Client: The target is a winged helix-turn-helix transcriptional regulator from Paracoccaceae.

Target sequence: MAPDGQNADREETASADRRSPVPPIDRSCAPAASPEAMALEARQAADFLKAMGHEGRLLMLYHLCERDHTVTELEQLIMSRQAAVSQQLARLRHEKLVTTRRDGNQIIYSLADGRVREMVTVIQRLFRLP

Starting minibinder sequence: MVILRIKKDGPILTLTATVRRRNSDEYVDKTRTLRKADGEPWTENEVRLAAIDFDEHLFALADDGELSEFDPDDIEVIWEN

Computed backbone of the complex, before any changes:
Amino acid sequence: MAPDGQNADREETASADRRSPVPPIDRSCAPAASPEAMALEARQAADFLKAMGHEGRLLMLYHLCERDHTVTELEQLIMSRQAAVSQQLARLRHEKLVTTRRDGNQIIYSLADGRVREMVTVIQRLFRLP
Amino acid sequence: MVILRIKKDGPILTLTATVRRRNSDEYVDKTRTLRKADGEPWTENEVRLAAIDFDEHLFALADDGELSEFDPDDIEVIWEN
Repeated sequence: MAPDGQNADREETASADRRSPVPPIDRSCAPAASPEAMALEARQAADFLKAMGHEGRLLMLYHLCERDHTVTELEQLIMSRQAAVSQQLARLRHEKLVTTRRDGNQIIYSLADGRVREMVTVIQRLFRLP
Repeated sequence: MVILRIKKDGPILTLTATVRRRNSDEYVDKTRTLRKADGEPWTENEVRLAAIDFDEHLFALADDGELSEFDPDDIEVIWEN
């Protein structure tokens, strides 16, 4: 079994980098630049999560991740699960998660914020049904 | 609770929302009146899009602290002739 003789921890001697007399704070995430920045980042993230945190809005965002849609198409896709699609779209546009463009007599909805696609990917992975 | 009343009268569209004022039991009406520039009747799709724009305005007023926050699911639409 010579091929599996990997020393996956060969680099870990760097962990003995002379830990200083004052041990570094163990942070699993990069820290914010300041307490003020941390608070602002948390507020912005909370607002983003609140905008996504609704079954009907999530369903519309899932469909918009696949392609752009008109209001009528979104209604047809989710009306069995969500009434008042127009009101939910107004919320999504207000929160700048979606944007619109005019195409003749129709308004086309598309994703406006790249973070939406990233979050949808994580959410679908975490909550995938068997 | 938000009550959105929609009235079409030929080229005139009136949208009236009854909404609660922030930190109060007082309800206020917010009204938007639109006239089609070409004098043509409002189509169903045009009304829907205008209502979306109006709802977005109401969310902005809630963010600015004038209106109580509300959920889009709490908007009841009433069509008036």

Consultant: All structures and binding outcomes here are computed from a model's assessment of the interface, not measured.

Client: What does Glu56Arg do in the binder?

Consultant: It is predicted to bind far worse than the start. Glu56, on the binder's first helix, lies against target Arg93 and His94 and forms a salt bridge with Arg93. The candidate cannot be placed reliably, plausibly because two positive charges now meet.

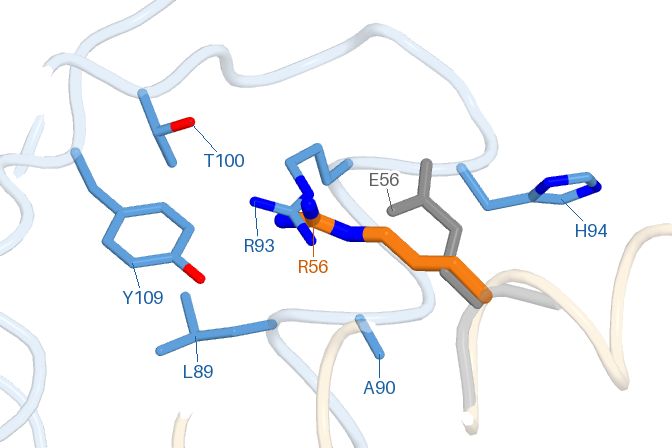
Glu56Arg overlaid on the earlier pose, with the old side chain gray, the new one orange, and target residues including Arg93 and His94 blue. Only one of the repeated predictions is pictured each time, with dashes for its possible hydrogen bonds; the text follows the consensus of the predictions, so the two can differ.

Client: And Ile75Ser?

Consultant: A large predicted loss. Ile75, on a binder strand, rests against target Gln87. Serine is probably too small and polar to replace that contact, though the new binding arrangement is uncertain.

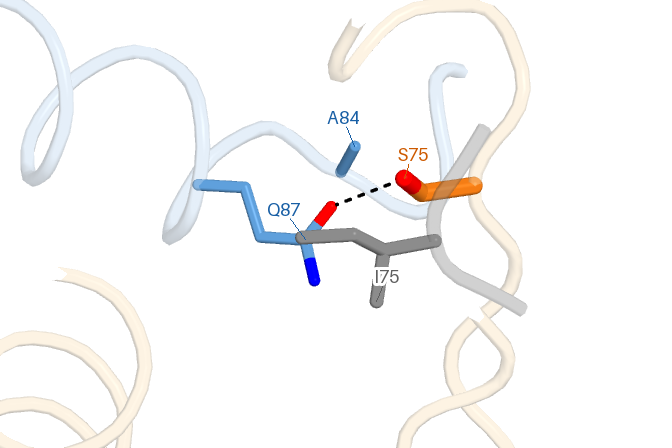
Ile75Ser beside target Ala84 and Gln87.

Client: How about Ile52Gln?

Consultant: It scores far below the start. Ile52 reaches from the binder helix to target Val71, Ser86 and Ala90. The candidate has no dependable placement, but a polar amide seems a poor match for this largely nonpolar patch.

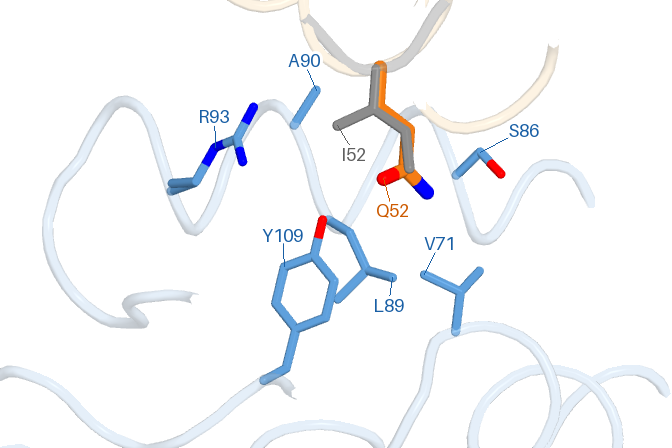
Ile52Gln overlaid on the earlier pose, near target Val71, Ser86 and Ala90.

Client: What happens with Glu56Ser + Phe59Val?

Consultant: Predicted binding is sharply reduced, and the complex is poorly defined. Serine cannot keep the salt bridge to target Arg93, and valine lacks the ring that binder Phe59 lays across target Ala90, Arg91 and His94. Either substitution could be responsible.

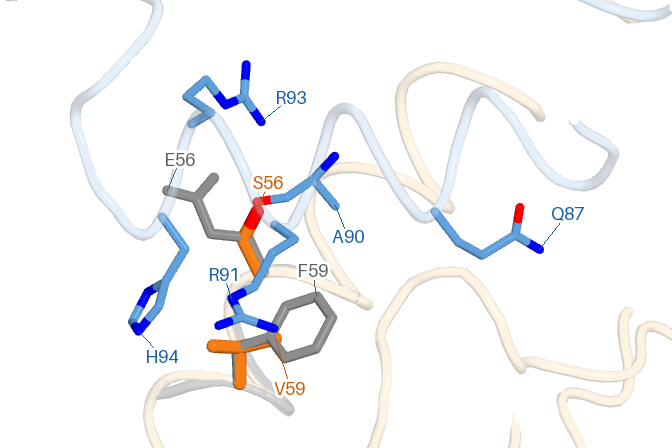
Glu56Ser + Phe59Val overlaid on the earlier pose, with target Ala90, Arg91, Arg93 and His94.

Client: And Arg48Ala + Phe59Tyr?

Consultant: The calculation disfavors it. On the binder helix, Arg48 contacts target Val71, hydrogen-bonds to Thr72 and pairs with the charge of Glu75. Alanine can make neither polar interaction, while tyrosine adds a hydroxyl to the ring at 59. The resulting contacts are uncertain, and the two effects cannot be separated.

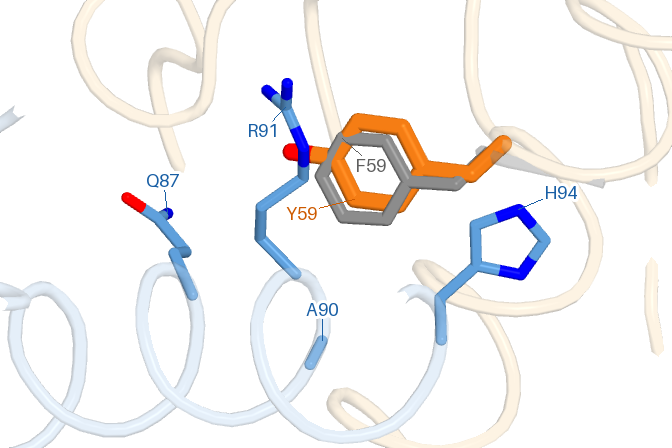
Phe59Tyr beside target Ala90, Arg91 and His94.

Client: What about Arg48Trp alone?

Consultant: It is predicted to bind worse, with no settled position on the target. Tryptophan offers plenty of surface but no positive charge, so losing the pairing with target Glu75 is a likely cost.

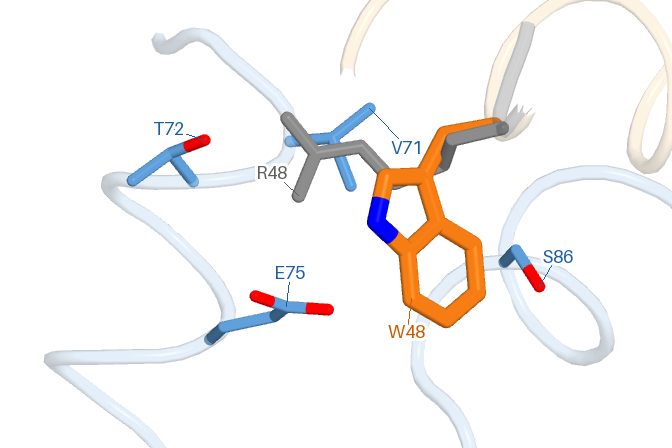
Arg48Trp near target Val71, Thr72 and Glu75.

Client: How does Asp53Glu fare?

Consultant: It scores below the start. Asp53, on the binder helix, also forms a salt bridge with target Arg93. Glutamate keeps the charge but is longer, which suggests that reach matters, although the candidate's geometry is too uncertain to confirm it.

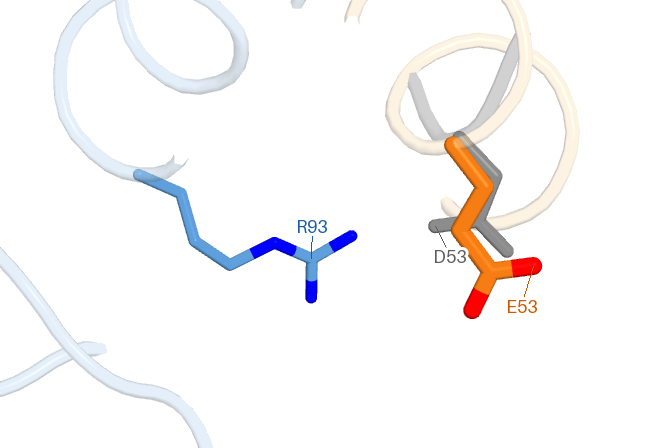
Asp53Glu beside target Arg93.

Client: And Ile52Thr?

Consultant: A predicted loss, without a trustworthy bound structure. Threonine is branched like isoleucine but smaller and more polar, so it probably covers target Val71, Ser86 and Ala90 less well.

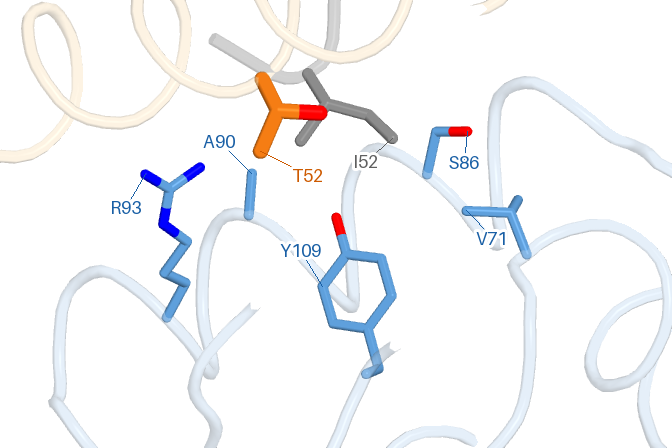
Ile52Thr among target Val71, Ser86 and Ala90.

Client: What does Arg48Tyr + Pro72Phe give?

Consultant: It is strongly disfavored by the calculation, which finds no convincing placement. Tyrosine removes the charge facing target Glu75. Binder Pro72 sits in a loop against target Gln87, Gln88 and Arg91, where phenylalanine might crowd the surface or reshape the loop. Both may contribute.

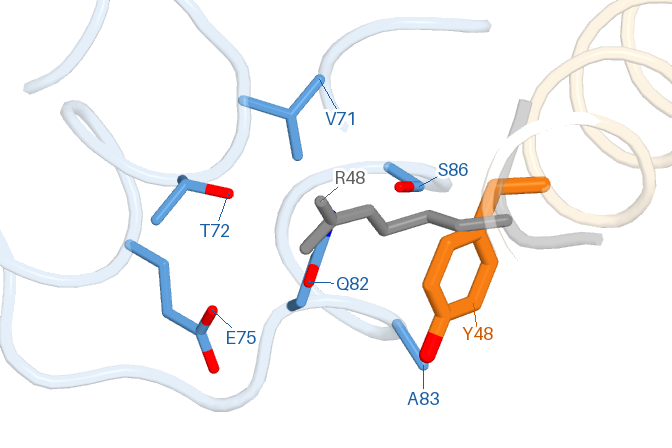
Arg48Tyr near target Val71, Thr72 and Glu75.

Client: What about Glu56Ala?

Consultant: Predicted binding is greatly reduced, and the docking is unclear. Alanine removes the salt bridge to target Arg93 without introducing repulsion, which suggests that the glutamate itself is valuable.

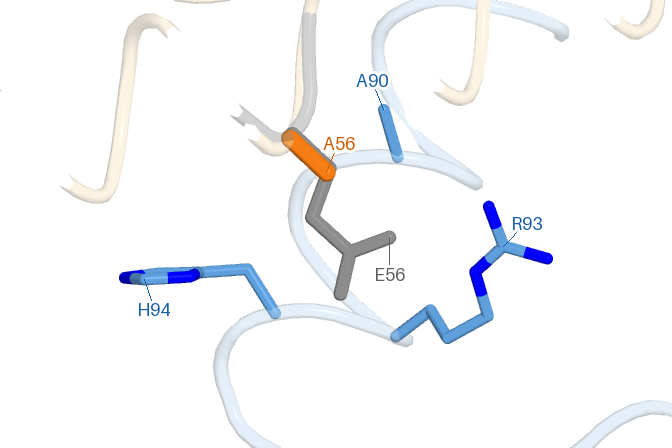
Glu56Ala overlaid on the earlier pose, by target Ala90, Arg93 and His94.

Client: And Glu56Gln + Asp71Thr?

Consultant: It scores far below the start, which is still the running best. Glutamine keeps glutamate's size but offers target Arg93 no charge, while Asp71, in a binder loop, only grazes target Gln88. The new contacts are unresolved. Other candidates at 56 point toward the missing charge, but Asp71Thr is not tested alone.

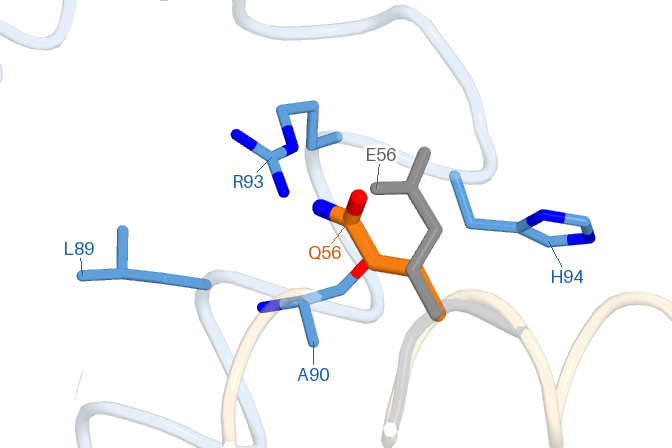
Glu56Gln overlaid on the earlier pose, by target Arg93 and His94.

Client: How about Ala51Gln?

Consultant: It is predicted to bind better and becomes the running best. Ala51, on the binder helix, has no consistent contact with the target, whereas the longer glutamine just reaches target Gln87. So light a touch does not clearly explain the gain.

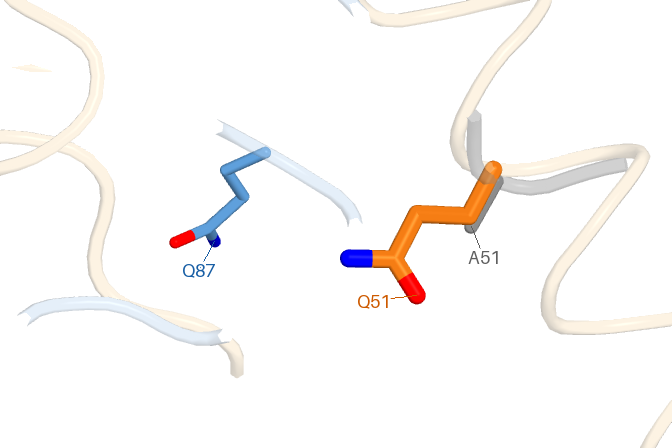
Ala51Gln beside target Gln87.

Client: With Gln51 carried forward, what does Leu49Glu do?

Consultant: It brings a large predicted gain and joins the running best. Leu49, on the binder helix, leans on Ile107 in a target strand. Glutamate keeps that contact, and also lies against target Tyr109 and hydrogen-bonds to it. Its carbon stem apparently preserves the packing while its carboxylate suits the tyrosine hydroxyl.

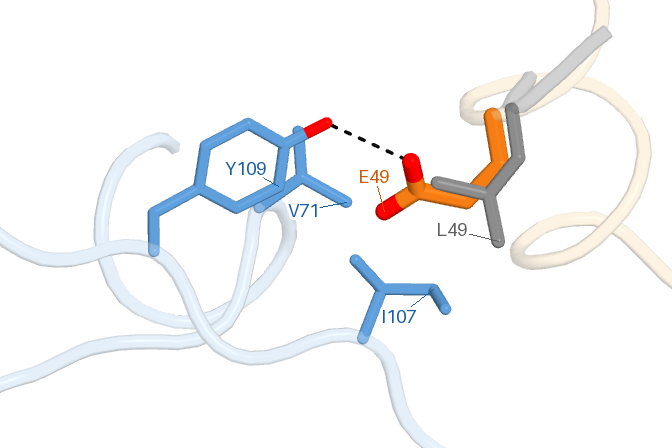
Leu49Glu with target Val71, Ile107 and Tyr109.

Client: And Gln51Ser + Pro72Ile?

Consultant: It scores far below the running best. Serine gives up the faint contacts of binder Gln51 with target Ser86 and Gln87. Isoleucine at 72 still meets target Gln87 and Gln88 but loses Arg91. Proline's rigidity may help shape that loop, though either substitution could drive the drop.

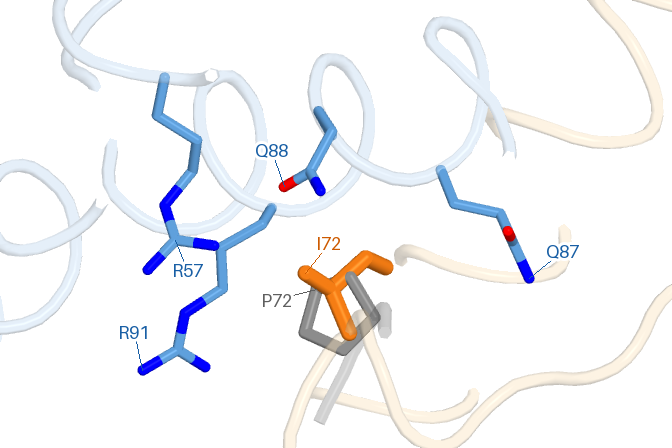
Pro72Ile near target Gln87, Gln88 and Arg91.

Client: What about Asn45Met + Ile52Gln?

Consultant: Predicted binding is reduced. At binder helix position 45, methionine trades a hydrogen bond to target Thr72 for contact with Ile107. Binder Gln52 keeps target Ala90, loses Leu89, and hydrogen-bonds to the target's Ser86 backbone and to Tyr109. Meanwhile binder Glu49 loses its bond to Tyr109 and gains a salt bridge with target Arg102, and binder Glu56 picks up target Ala90. The new contacts seemingly fail to repay the lost ones, but neither substitution can be singled out here.

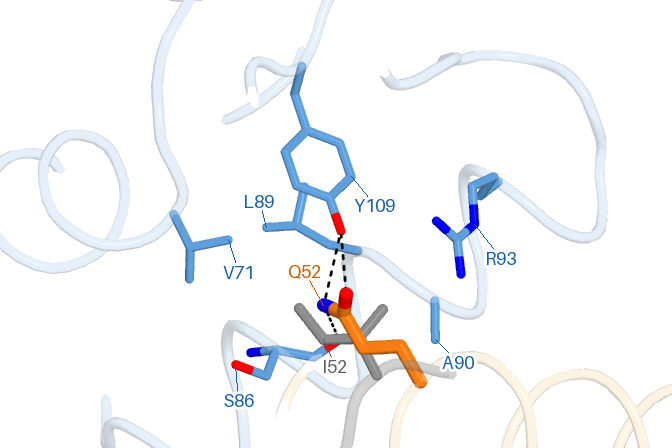
Ile52Gln among target Ser86, Leu89, Ala90 and Tyr109.

Client: How does Asn45Glu + Asp55Val fare?

Consultant: The calculation favors it, so both substitutions enter the running best. Binder Glu45 gives up the hydrogen bond to target Thr72 and only skims target Thr70, Val71, Thr72, Gln106 and Ile107. Further along the binder helix, Asp55 merely brushes target Gln87 and Ala90, whereas valine settles against Ala90. Binder Gln51 also gains a hydrogen bond to target Gln87, and binder Asp63 no longer sits close to the like charge of target Glu95. Better nonpolar packing may help, but the credit belongs to the pair.

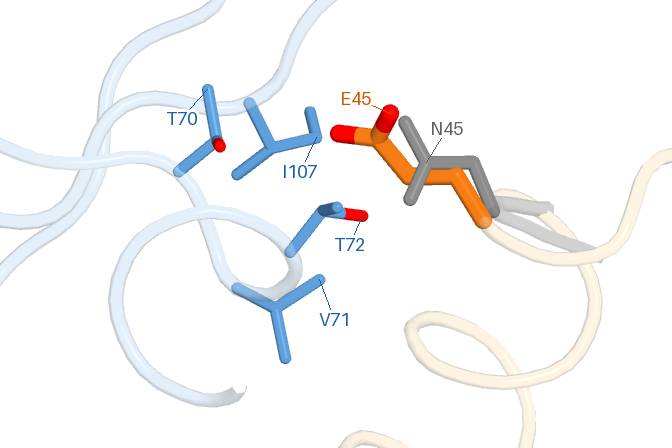
Asn45Glu near target Thr70, Val71, Thr72 and Ile107.

Client: And Ala60Ser + Asp63Glu?

Consultant: Predicted binding is essentially unchanged, so neither is kept. Both binder helix positions face target His94. Alanine and serine at 60 make only glancing contact, and either acid at 63 hydrogen-bonds to it, which probably explains the tolerance.

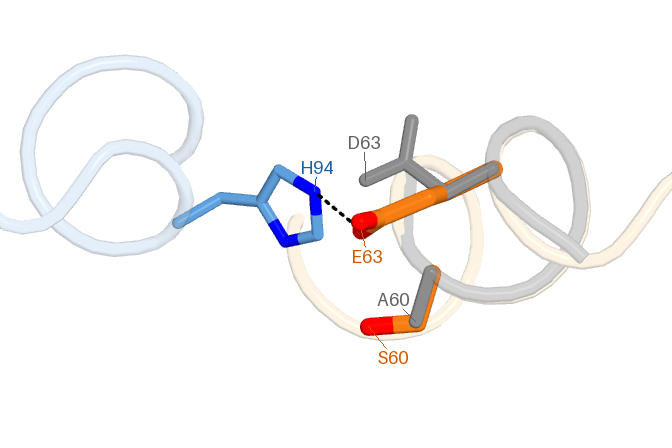
Ala60Ser + Asp63Glu beside target His94.

Client: What does Ile52Tyr + Asp53Tyr do?

Consultant: It is predicted to bind far worse. In the running best, Ile52 nestles among target Val71, Ser86, Leu89 and Ala90, and binder Asp53 pairs with target Arg93. No reliable complex emerges with the tyrosines. Crowding at 52, lost charge at 53, or both could account for that.

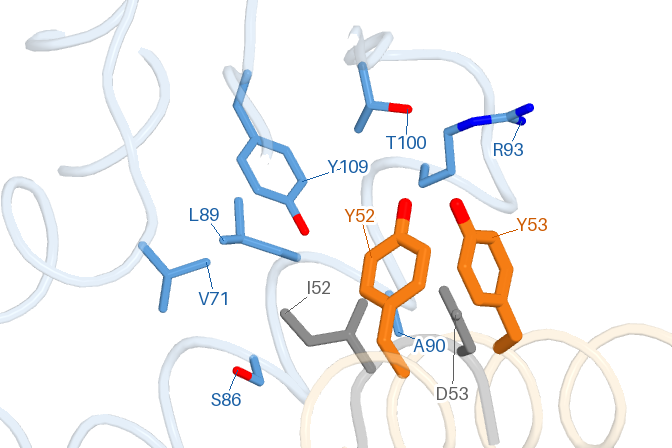
Ile52Tyr + Asp53Tyr with target Val71, Leu89, Ala90 and Arg93.

Client: Which candidate is best overall?

Consultant: The one carrying Asn45Glu + Leu49Glu + Ala51Gln + Asp55Val. It is predicted to bind far better than the start, with a confidently modelled interface.

Final sequence: MVILRIKKDGPILTLTATVRRRNSDEYVDKTRTLRKADGEPWTEEEVREAQIDFVEHLFALADDGELSEFDPDDIEVIWEN

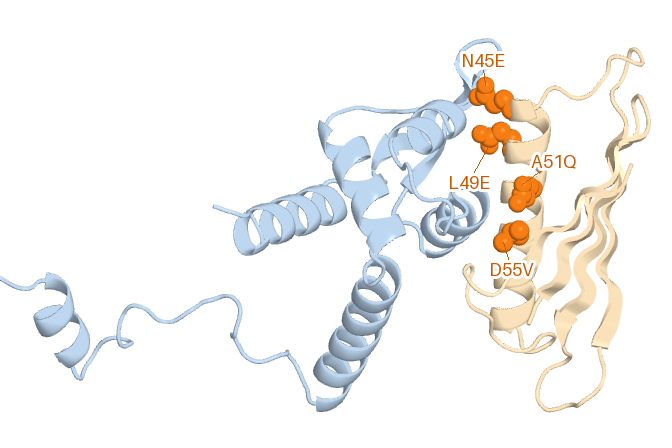
The whole final complex, with the target pale blue, the binder pale orange and the side chains that differ from the start as orange spheres.

Client: So what does this target want from a binder?

Consultant: The predictions favor a helix with a nonpolar center and matched charges around it. In the center, binder Ile52 fits the target patch of Val71, Ser86, Leu89 and Ala90, Val55 adds contact with target Ala90, and Phe59 covers target Ala90, Arg91 and His94. Binder Asp53 and Glu56 supply acids for target Arg93, and binder Arg48 supplies a positive charge for target Glu75.

They also favor hydrogen-bonding side chains around that core: binder Glu49 for target Tyr109, the largest predicted gain from a single substitution, then Gln51 for target Gln87 and either acid at 63 for target His94. Beyond the helix, binder Pro72 and Ile75 rest against the target's Gln87 region, and binder Asp73, never varied, hydrogen-bonds to target His54 and Gln88.

The calculations argue against removing or reversing the charge at 56, lengthening the acid at 53, giving up arginine at 48, and putting polar residues at 52 or serine at 75. Replacing Phe59 or Pro72, or enlarging Ile52, also looks risky, though that evidence comes only from paired substitutions.